Designing a minibinder against a Volvox PC4 domain protein

The target is the transcriptional coactivator p15 (PC4) C-terminal domain-containing protein from Volvox reticuliferus.

Target sequence: MLPGKKGIALSPADWATLSSHLADVDAALKRRDMGFCLQLSGMRRVSLSEFKGVTYVGVREYYDKGSGELVPGQKGLNMNPAQWGACVAGAPAITAALQQAQAGR

Starting binder sequence: MYEEIIKLLKEIVKQISDPDVRFFMLKTVNRIKKILEEASPEGRARLIIKAYLGLVGLDEEDFEEFYKEAKDNGDDEEAVEKFLKFLFEDQ

In silico complex, binder last:
Amino acid sequence: MLPGKKGIALSPADWATLSSHLADVDAALKRRDMGFCLQLSGMRRVSLSEFKGVTYVGVREYYDKGSGELVPGQKGLNMNPAQWGACVAGAPAITAALQQAQAGR
Amino acid sequence: MYEEIIKLLKEIVKQISDPDVRFFMLKTVNRIKKILEEASPEGRARLIIKAYLGLVGLDEEDFEEFYKEAKDNGDDEEAVEKFLKFLFEDQ
């Protein structure tokens, strides 16, 4: 059986939102601001969580339990600080590639 | 061009300590490159985001688990295909 992890499908617009707030997410991570939330499109959010003393940056889809209470769904990823650093390092290259796709048709 | 993305993906994979797992993942990144080369311009943008975030979101235990399951169930090419399905599955 394959691992139970699921990825998340961010649209180019969601990526643009995330990439324009990388400094804010990084600052929140460094100060361990567990209340930080960056809203993406739909039910997708960037937030922080903690497990065994490590703070993670999470990009995750939520869903409504029917009461207005939002709960995390199965689609998403959690990044430790090193993984988050890799995400930040790749952001200019991802953005450049997306811009080339639009320009090149 | 997406070649900088592929370079960054390879840098992530090269940090894997187990050489068998690292080799499996390098083959997978080369397959990602071919998929991106063959994708339509419209589809490529979403695939780039999925591929990069997908690998960034995995730790060495995850790579080892994929490798072990793949090795138990097939040859190297079938193993790569299973990882690609995980990475690009939209549902």

All structures and binding effects described here are predicted by computation, and none has been measured in a laboratory.

1. The variant L8F/L58F/E69Q has lower predicted affinity than the starting design, which remains the parent. In binder helix 1, Phe8 rests against target Ala86, Ala89 and Gly90, where leucine made only light contact. Binder loop residue 58, however, trades its backbone hydrogen bond to target Gln83 for contact with Lys6, and Gln69 in helix 4 lacks the glutamate's hydrogen bond to the backbone of target Met1. The lost bonds may outweigh the added packing.

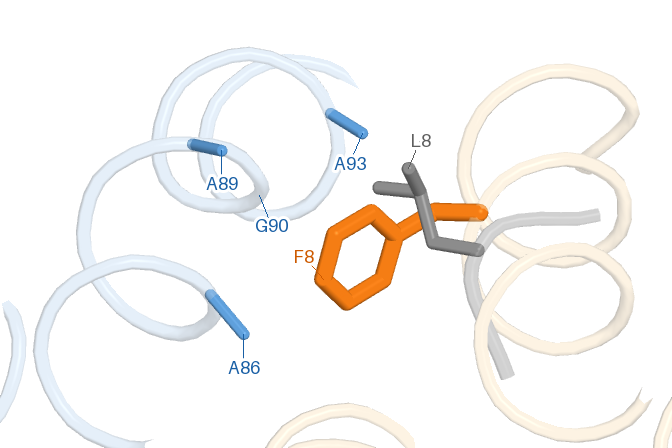
Binder replacement L8F beside target Ala86, Ala89, Gly90 and Ala93, with the old side chain gray, the new one orange and target residues blue. Dashes in these pictures mark polar contacts in a single prediction; the text counts only contacts that most of the models share.

2. The variant P41F/I48W is strongly disfavored by the calculation. Both positions lie in binder helix 3, where the parent's Pro41 grazes target Ala101 and Arg105, and its Ile48 sits against target Ile94. The variant cannot be placed reliably on the target, so there are no new contacts to compare. The large aromatic rings may crowd the interface, or losing proline may alter the start of the helix.

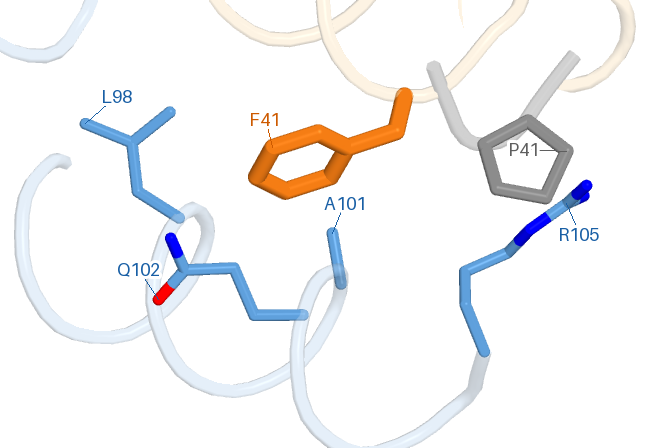
Binder replacement P41F with target Leu98, Ala101, Gln102 and Arg105.

3. With R44A/R46E/E69Y, predicted affinity is essentially unchanged, and the parent is kept. In binder helix 3, position 44 has no lasting target contact in either form, while Glu46 gives up the arginine's contacts with target Ser11 and Pro12. Binder Tyr69 still lies against target Met1, without the hydrogen bond. Neither lost interaction appears essential.

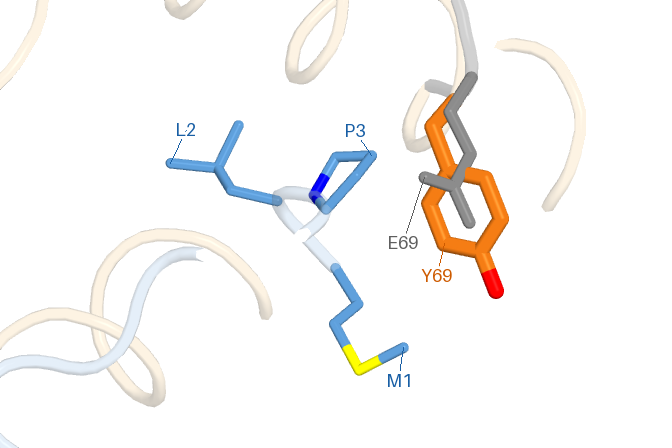
Binder replacement E69Y with target Met1, Leu2 and Pro3.

4. The variant I5F/K50V/L58F is about level with the parent in the calculation and is not adopted. Phe5 in binder helix 1 keeps target Ile94 but loses Ala93, Val50 in helix 3 remains marginal, and Phe58 forfeits the backbone bond to target Gln83. The binder shifts, bringing its Leu8 onto target Gly90 and its Ile48 onto target Ala97 and Leu98, while its Glu4 and Val56 lose some packing. Gains and losses seem to cancel.

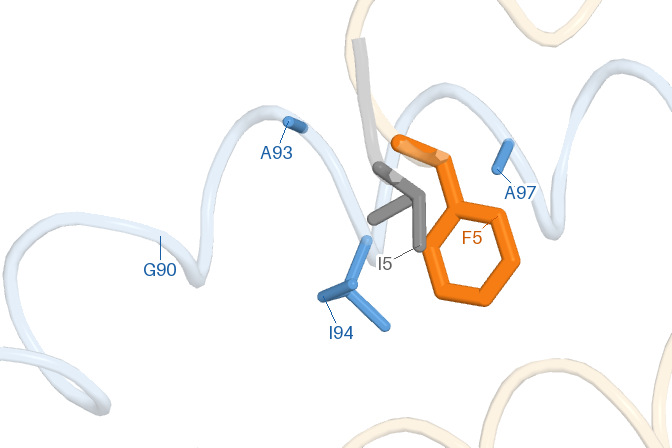
Binder replacement I5F with target Gly90, Ala93, Ile94 and Ala97.

5. For Y52F/E69Y, predicted affinity is higher, and this variant becomes the parent. Removing the hydroxyl from Tyr52 in binder helix 3 sacrifices a hydrogen bond to the backbone of target Ala86, but the ring now meets Trp15 and Cys87 as well as Gly90 and Ile94. This nonpolar pocket plausibly suits a ring with no polar tip to satisfy. Binder Tyr69 adds contact with target Leu2, and helix 1 packs more extensively. Since E69Y also appeared in the neutral variant 3, Phe52 is the likelier contributor, although it is not tested alone.

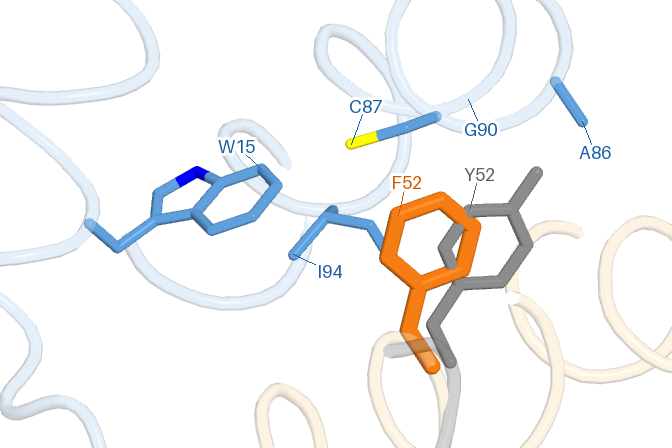
Binder replacement Y52F with target Trp15, Ala86, Cys87, Gly90 and Ile94.

6. The variant F52S/Q91P is disfavored by the calculation. Binder Ser52 reaches only target Ile94, abandoning Trp15, Cys87 and Gly90, and its helix 3 neighbors Ile48, Leu53 and Val56 also lose contacts. At the binder's C terminus, Pro91 gains packing and a backbone hydrogen bond with target Lys75. That gain apparently cannot make up for a small polar side chain in a hydrophobic pocket.

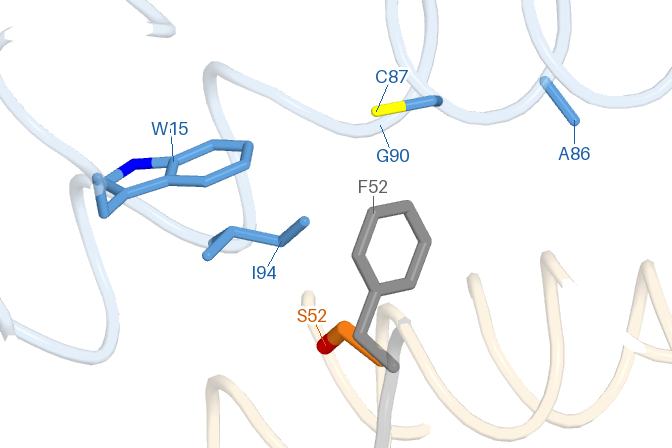
Binder replacement F52S with target Trp15, Ala86, Cys87, Gly90 and Ile94.

7. With G57M/Q91R, predicted affinity is lower than the parent's. Gly57, at the end of binder helix 3, only skirts target Leu77, Asn78 and Gln83, whereas methionine contacts Lys5 and Leu77 and forms a backbone hydrogen bond to Lys5. Binder Arg91 adds a backbone bond to target Lys75. These added contacts do not explain the decline.

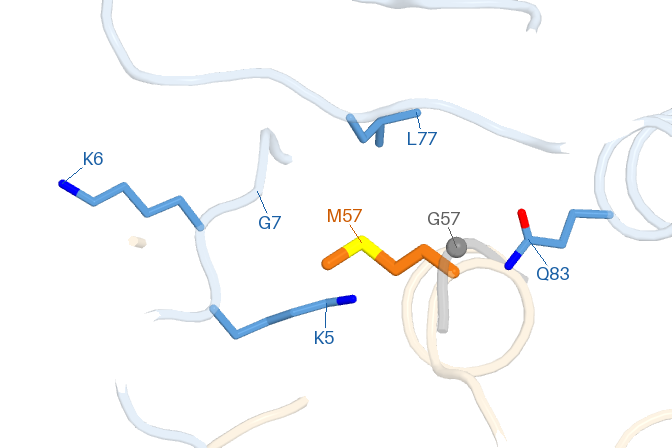
Binder replacement G57M with target Lys5, Lys6, Gly7, Leu77 and Gln83.

8. The variant D59T/F86Y/L87A leaves predicted affinity about the same, so the parent stands. In binder helix 5, Tyr86 extends the phenylalanine's contact with target Lys5 to Leu2, Pro3 and Gly4. The backbones of binder Tyr86 and Ala87 also form hydrogen bonds with those of target Lys5 and Gly7, respectively, while binder loop residue 59 stays peripheral. Holding this target loop in place may cost as much as the new contacts return.

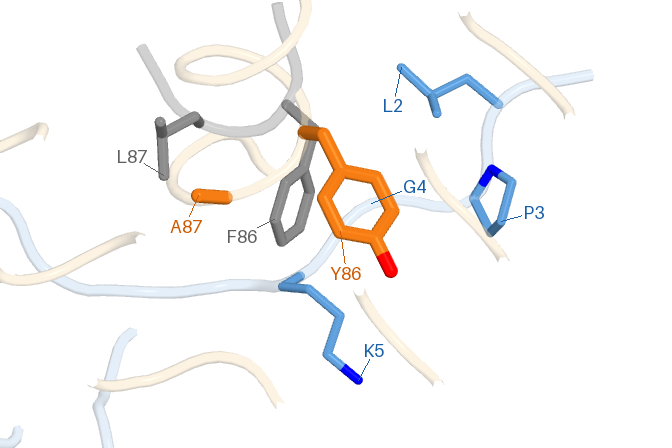
Binder replacements F86Y/L87A with target Leu2, Pro3, Gly4 and Lys5.

9. The variant N30D/G57S is neither favored nor disfavored by the calculation and is set aside. Position 30 in binder helix 2 has no persistent target contact before or after. Binder Ser57 settles against target Leu77 and makes a backbone hydrogen bond to Gln83, but binder Val56 loses its own bond to that residue. In effect one bond replaces another, which may account for the even result.

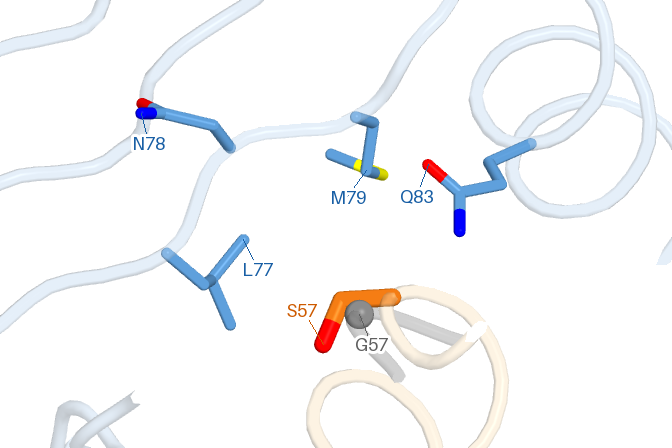
Binder replacement G57S with target Leu77, Asn78, Met79 and Gln83.

10. The variant I5M/A45K/G57S is favored by the calculation, and all three replacements pass into the new parent. In binder helix 3, Ala45 scarcely reached target Pro12 and Leu98. Lysine lies against both and hydrogen bonds to Gln102, as suits a long hydrocarbon stem with a polar end. Binder Met5 keeps target Ile94 and Ala97 but releases Ala93, and Ser57 repeats the exchange of bonds in variant 9. Binder Tyr2 and Glu65 gain contact with target Ala97 and Pro3, respectively. Lys45 is a plausible source of the improvement, but its share cannot be separated.

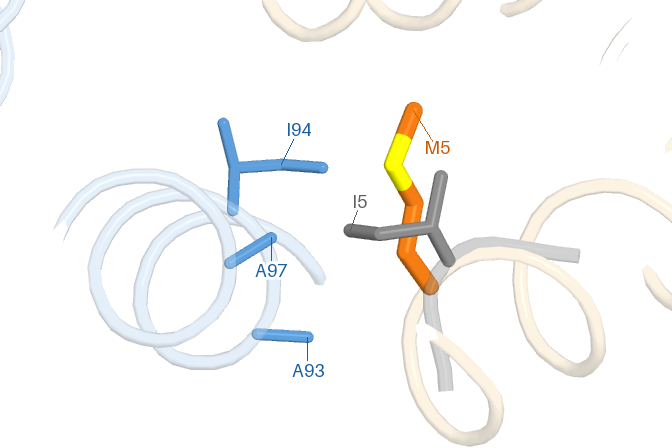
Binder replacement I5M with target Ala93, Ile94 and Ala97.

11. For F52L/L58Y/F86Y, predicted affinity is much lower. Binder Leu52 retains only target Ile94, suggesting that hydrophobicity without the ring's reach is insufficient in this pocket. Binder Tyr58 exchanges the backbone bond to target Gln83 for contact with Lys5, while binder Tyr86 leaves Lys5 and bonds to the backbone of target Pro3. The large decline may reflect simultaneous losses at positions 52 and 58.

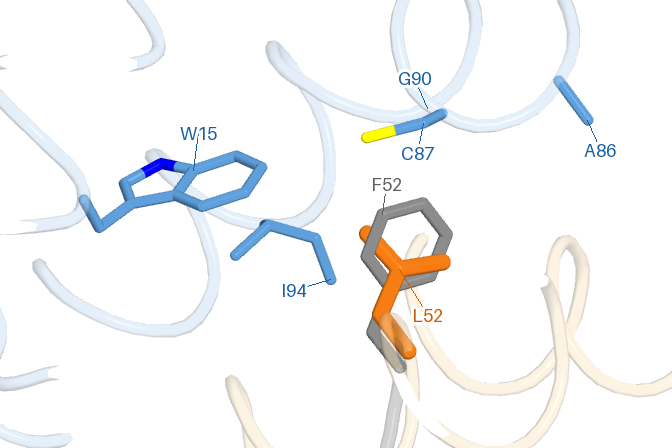
Binder replacement F52L with target Trp15, Ala86, Cys87, Gly90 and Ile94.

12. The variant E4V/K45T/L53V is heavily disfavored by the calculation, and no dependable model of the complex emerges. In the parent, Glu4 of helix 1 merely brushes target Ala93, but Lys45 spans target Pro12, Leu98 and Gln102, and Leu53 of helix 3 contacts target Leu10 and Trp15. Threonine and valine are shorter than the residues they replace at 45 and 53, and their beta branching suits a helix poorly, so both reach and helix stability may suffer.

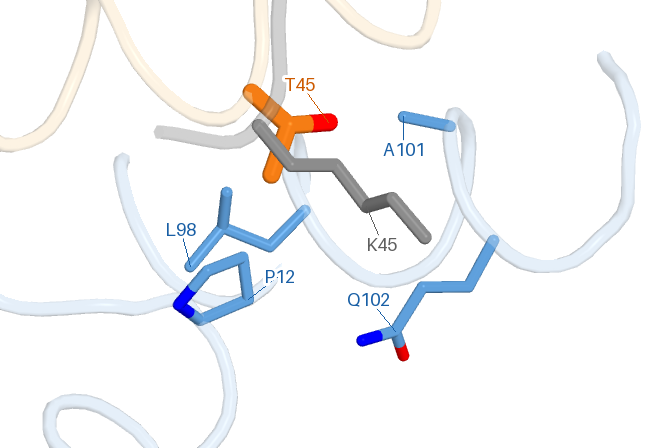
Binder replacement K45T with target Pro12, Leu98, Ala101 and Gln102.

13. The variant K45Q/I48A/D59E has lower predicted affinity than the parent. Binder Gln45 preserves the contacts with target Pro12 and Leu98, bonding to the Leu98 backbone instead of Gln102, and binder Glu59 remains at the margin. The clearest loss is at binder position 48, where isoleucine covered target Ile94, Ala97 and Leu98 and alanine hardly reaches Leu98. Uncovering this hydrophobic patch probably contributes, along with reduced packing by binder Met5 and Ile49.

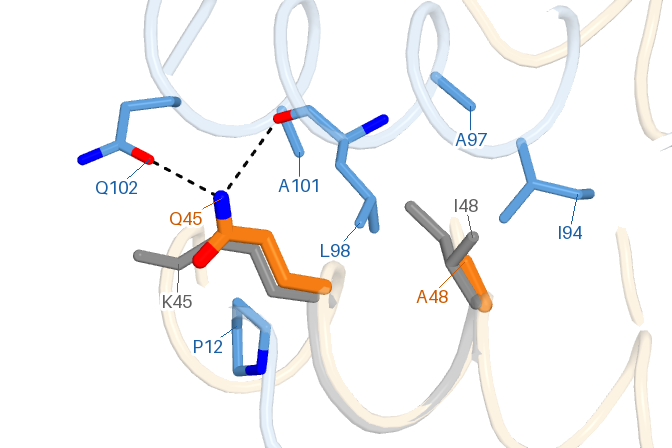
Binder replacements K45Q/I48A with target Pro12, Ile94, Ala97, Leu98, Ala101 and Gln102.

14. With K45L/Y69F, predicted affinity shows no appreciable change, and the parent is retained. Binder Leu45 cannot make the lysine's hydrogen bond, but it keeps target Pro12 and Leu98 and adds packing against Ala101 and Gln102. Binder Phe69 moves from target Met1 and Leu2 to Pro3. Nonpolar contact seems able to stand in for the hydrogen bond at position 45.

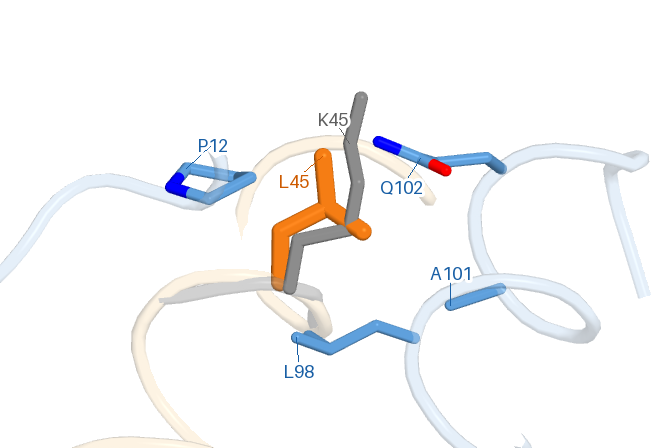
Binder replacement K45L with target Pro12, Leu98, Ala101 and Gln102.

15. The variant M5N/L53M/Q91S is disfavored by the calculation. Binder Asn5 bonds to the backbone of target Ala93 but surrenders the methionine's packing with Ile94 and Ala97. Binder Met53 keeps target Trp15 while exchanging Leu10 for Leu77 and Cys87, and binder residue 91 stays peripheral. The binder's Ile48 also loses target Ala97 and Leu98, and its Asp62 loses packing with target Lys5. Poorer coverage of the hydrophobic target helix is a reasonable explanation.

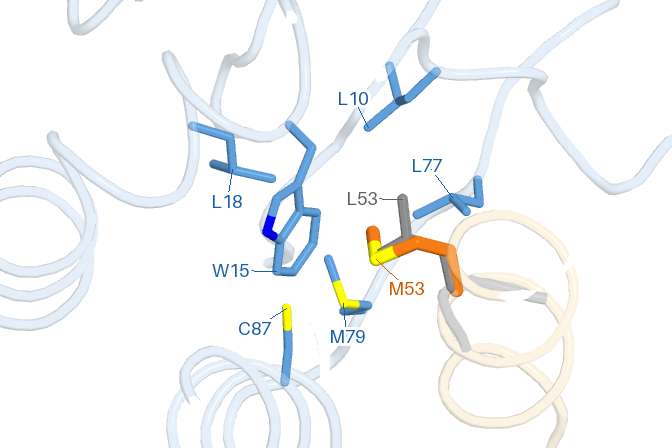
Binder replacement L53M with target Leu10, Trp15, Leu18, Leu77, Met79 and Cys87.

16. For K45L/F52Y/F86M, predicted affinity is lower. Binder Leu45 makes the same contacts as in the neutral variant 14, which directs attention to the other replacements. Binder Tyr52 recovers the hydrogen bond to the backbone of target Ala86 but withdraws from Trp15 and Cys87. Binder Met86 loses target Leu2 and only grazes Lys5, and the binder's Met5 and Ile49 lose packing too. Either the added hydroxyl at 52 or the missing ring at 86 could be responsible.

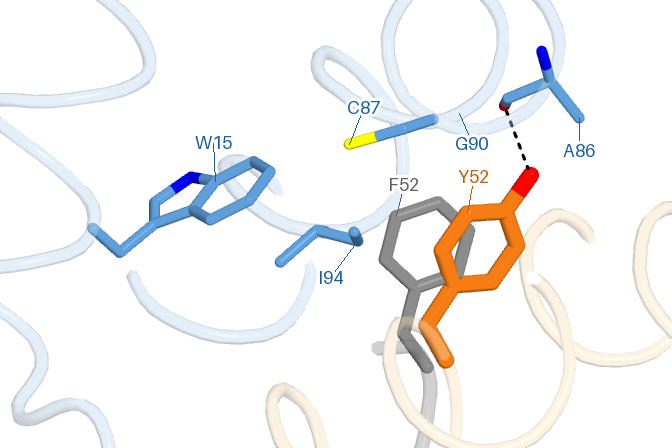
Binder replacement F52Y with target Trp15, Ala86, Cys87, Gly90 and Ile94.

17. The variant Y2Q/L53D/D62N has far lower predicted affinity, and its position on the target is uncertain. In the parent, Tyr2 near the N terminus contacts target Ala97, Leu53 lies against target Leu10 and Trp15, and Asp62 in helix 4 forms a salt bridge with target Lys5. Burying a carboxylate at position 53 is expected to be costly, and neutral Asn62 cannot sustain a salt bridge, although the separate effects are unknown.

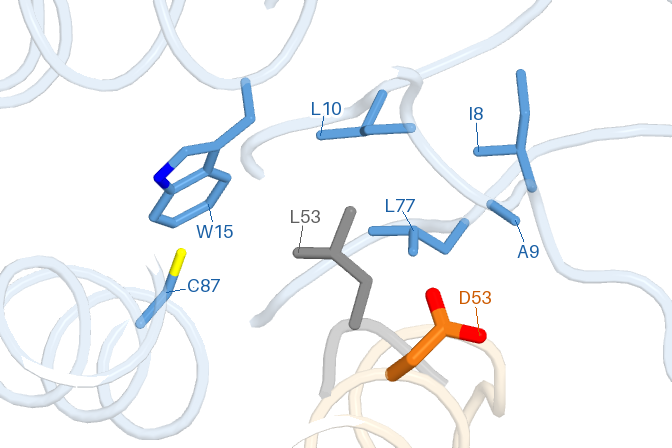
Binder replacement L53D with target Ile8, Ala9, Leu10, Trp15, Leu77 and Cys87.

18. The variant F52Y/K68H is disfavored by the calculation. Position 68 in binder helix 4 has no stable target contact as either residue, making this a closer test of position 52. Binder Tyr52 again bonds to the backbone of target Ala86 and loses Trp15, this time keeping Cys87, while binder Met5 loses target Ala97. Together with variants 5 and 16, the result suggests that contact with Trp15 is worth more than the hydroxyl's hydrogen bond.

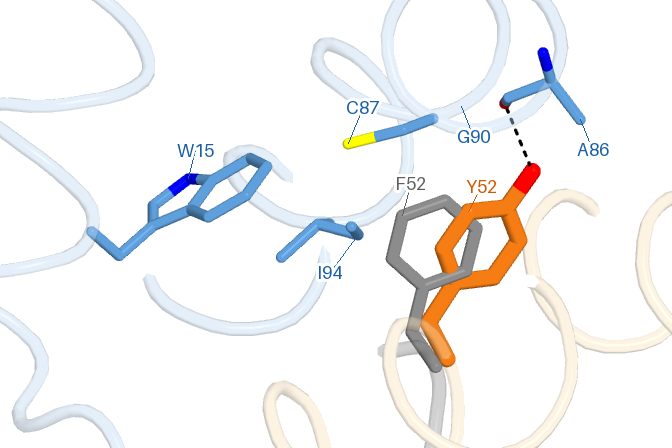
Binder replacement F52Y among target Trp15, Ala86, Cys87, Gly90 and Ile94.

19. With L8V/K68R/D72W, predicted affinity is higher, and the variant replaces the parent. Binder Val8 contacts target Gly90 just as leucine did, and positions 68 and 72 in helix 4 make no sustained target contact before or after. The contacts do not explain this gain, and an effect on the binder's own fold is only a possibility.

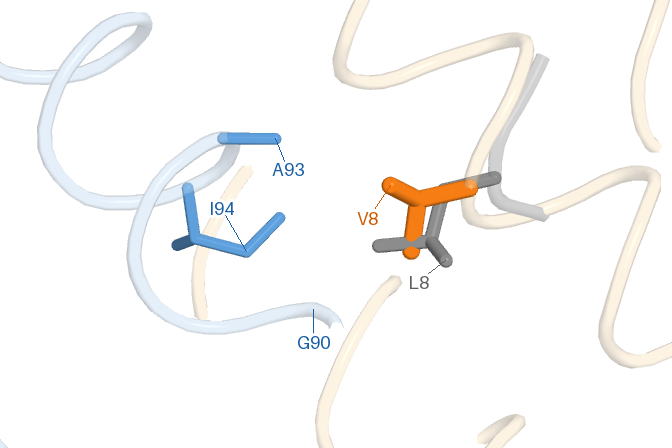
Binder replacement L8V with target Gly90, Ala93 and Ile94.

Variant 19 is the best design overall. It carries I5M/L8V/A45K/Y52F/G57S/K68R/E69Y/D72W, accumulated from variants 5, 10 and 19. Its predicted affinity is much higher than that of the starting design, and its interface is modelled with confidence.

Final binder sequence: MYEEMIKVLKEIVKQISDPDVRFFMLKTVNRIKKILEEASPEGRKRLIIKAFLGLVSLDEEDFEEFYRYAKWNGDDEEAVEKFLKFLFEDQ

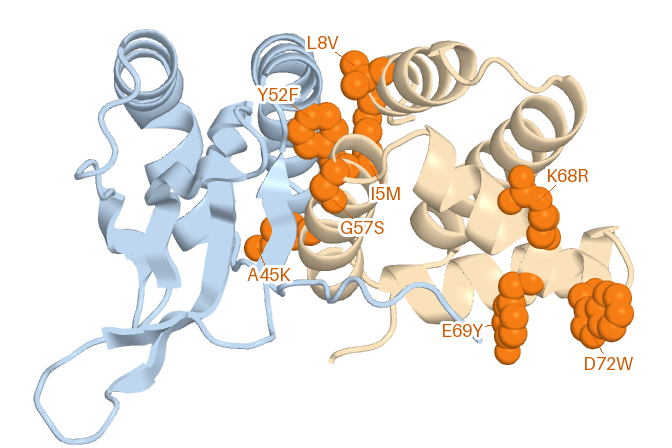
The final complex, with the target pale blue, the binder pale orange and the side chains that differ from the start shown as orange spheres.

Against this target, the predictions favor a binder whose helix 3 presents a closely fitted hydrophobic face. Phenylalanine is preferred at binder position 52, where it reaches target Trp15, Cys87, Gly90 and Ile94. Around it, the aliphatic Ile48, Ile49, Leu53 and Val56 cover a target surface that includes Leu10, Trp15, Cys87 and Leu98. Binder position 45 suits lysine or leucine, with enough hydrocarbon to reach target Pro12 and Leu98, and position 5 suits a nonpolar residue such as methionine beside target Ile94 and Ala97.

At the edges, the favored design keeps backbone hydrogen bonds from its Ser57 and Leu58 to target Gln83, a salt bridge from its Asp62 to target Lys5, and aromatic residues at 66 and 69 against the start of the target chain.

Because replacements were made in groups, the cautions are inferences. The predictions argue against serine, leucine or tyrosine at binder position 52, alanine or tryptophan at 48, and valine, methionine or aspartate at 53. Aromatic residues at 58 lose the bond to target Gln83 and appear in no improved variant. Above all, the calculations favor preserving the central hydrophobic packing over gaining a hydrogen bond at its expense.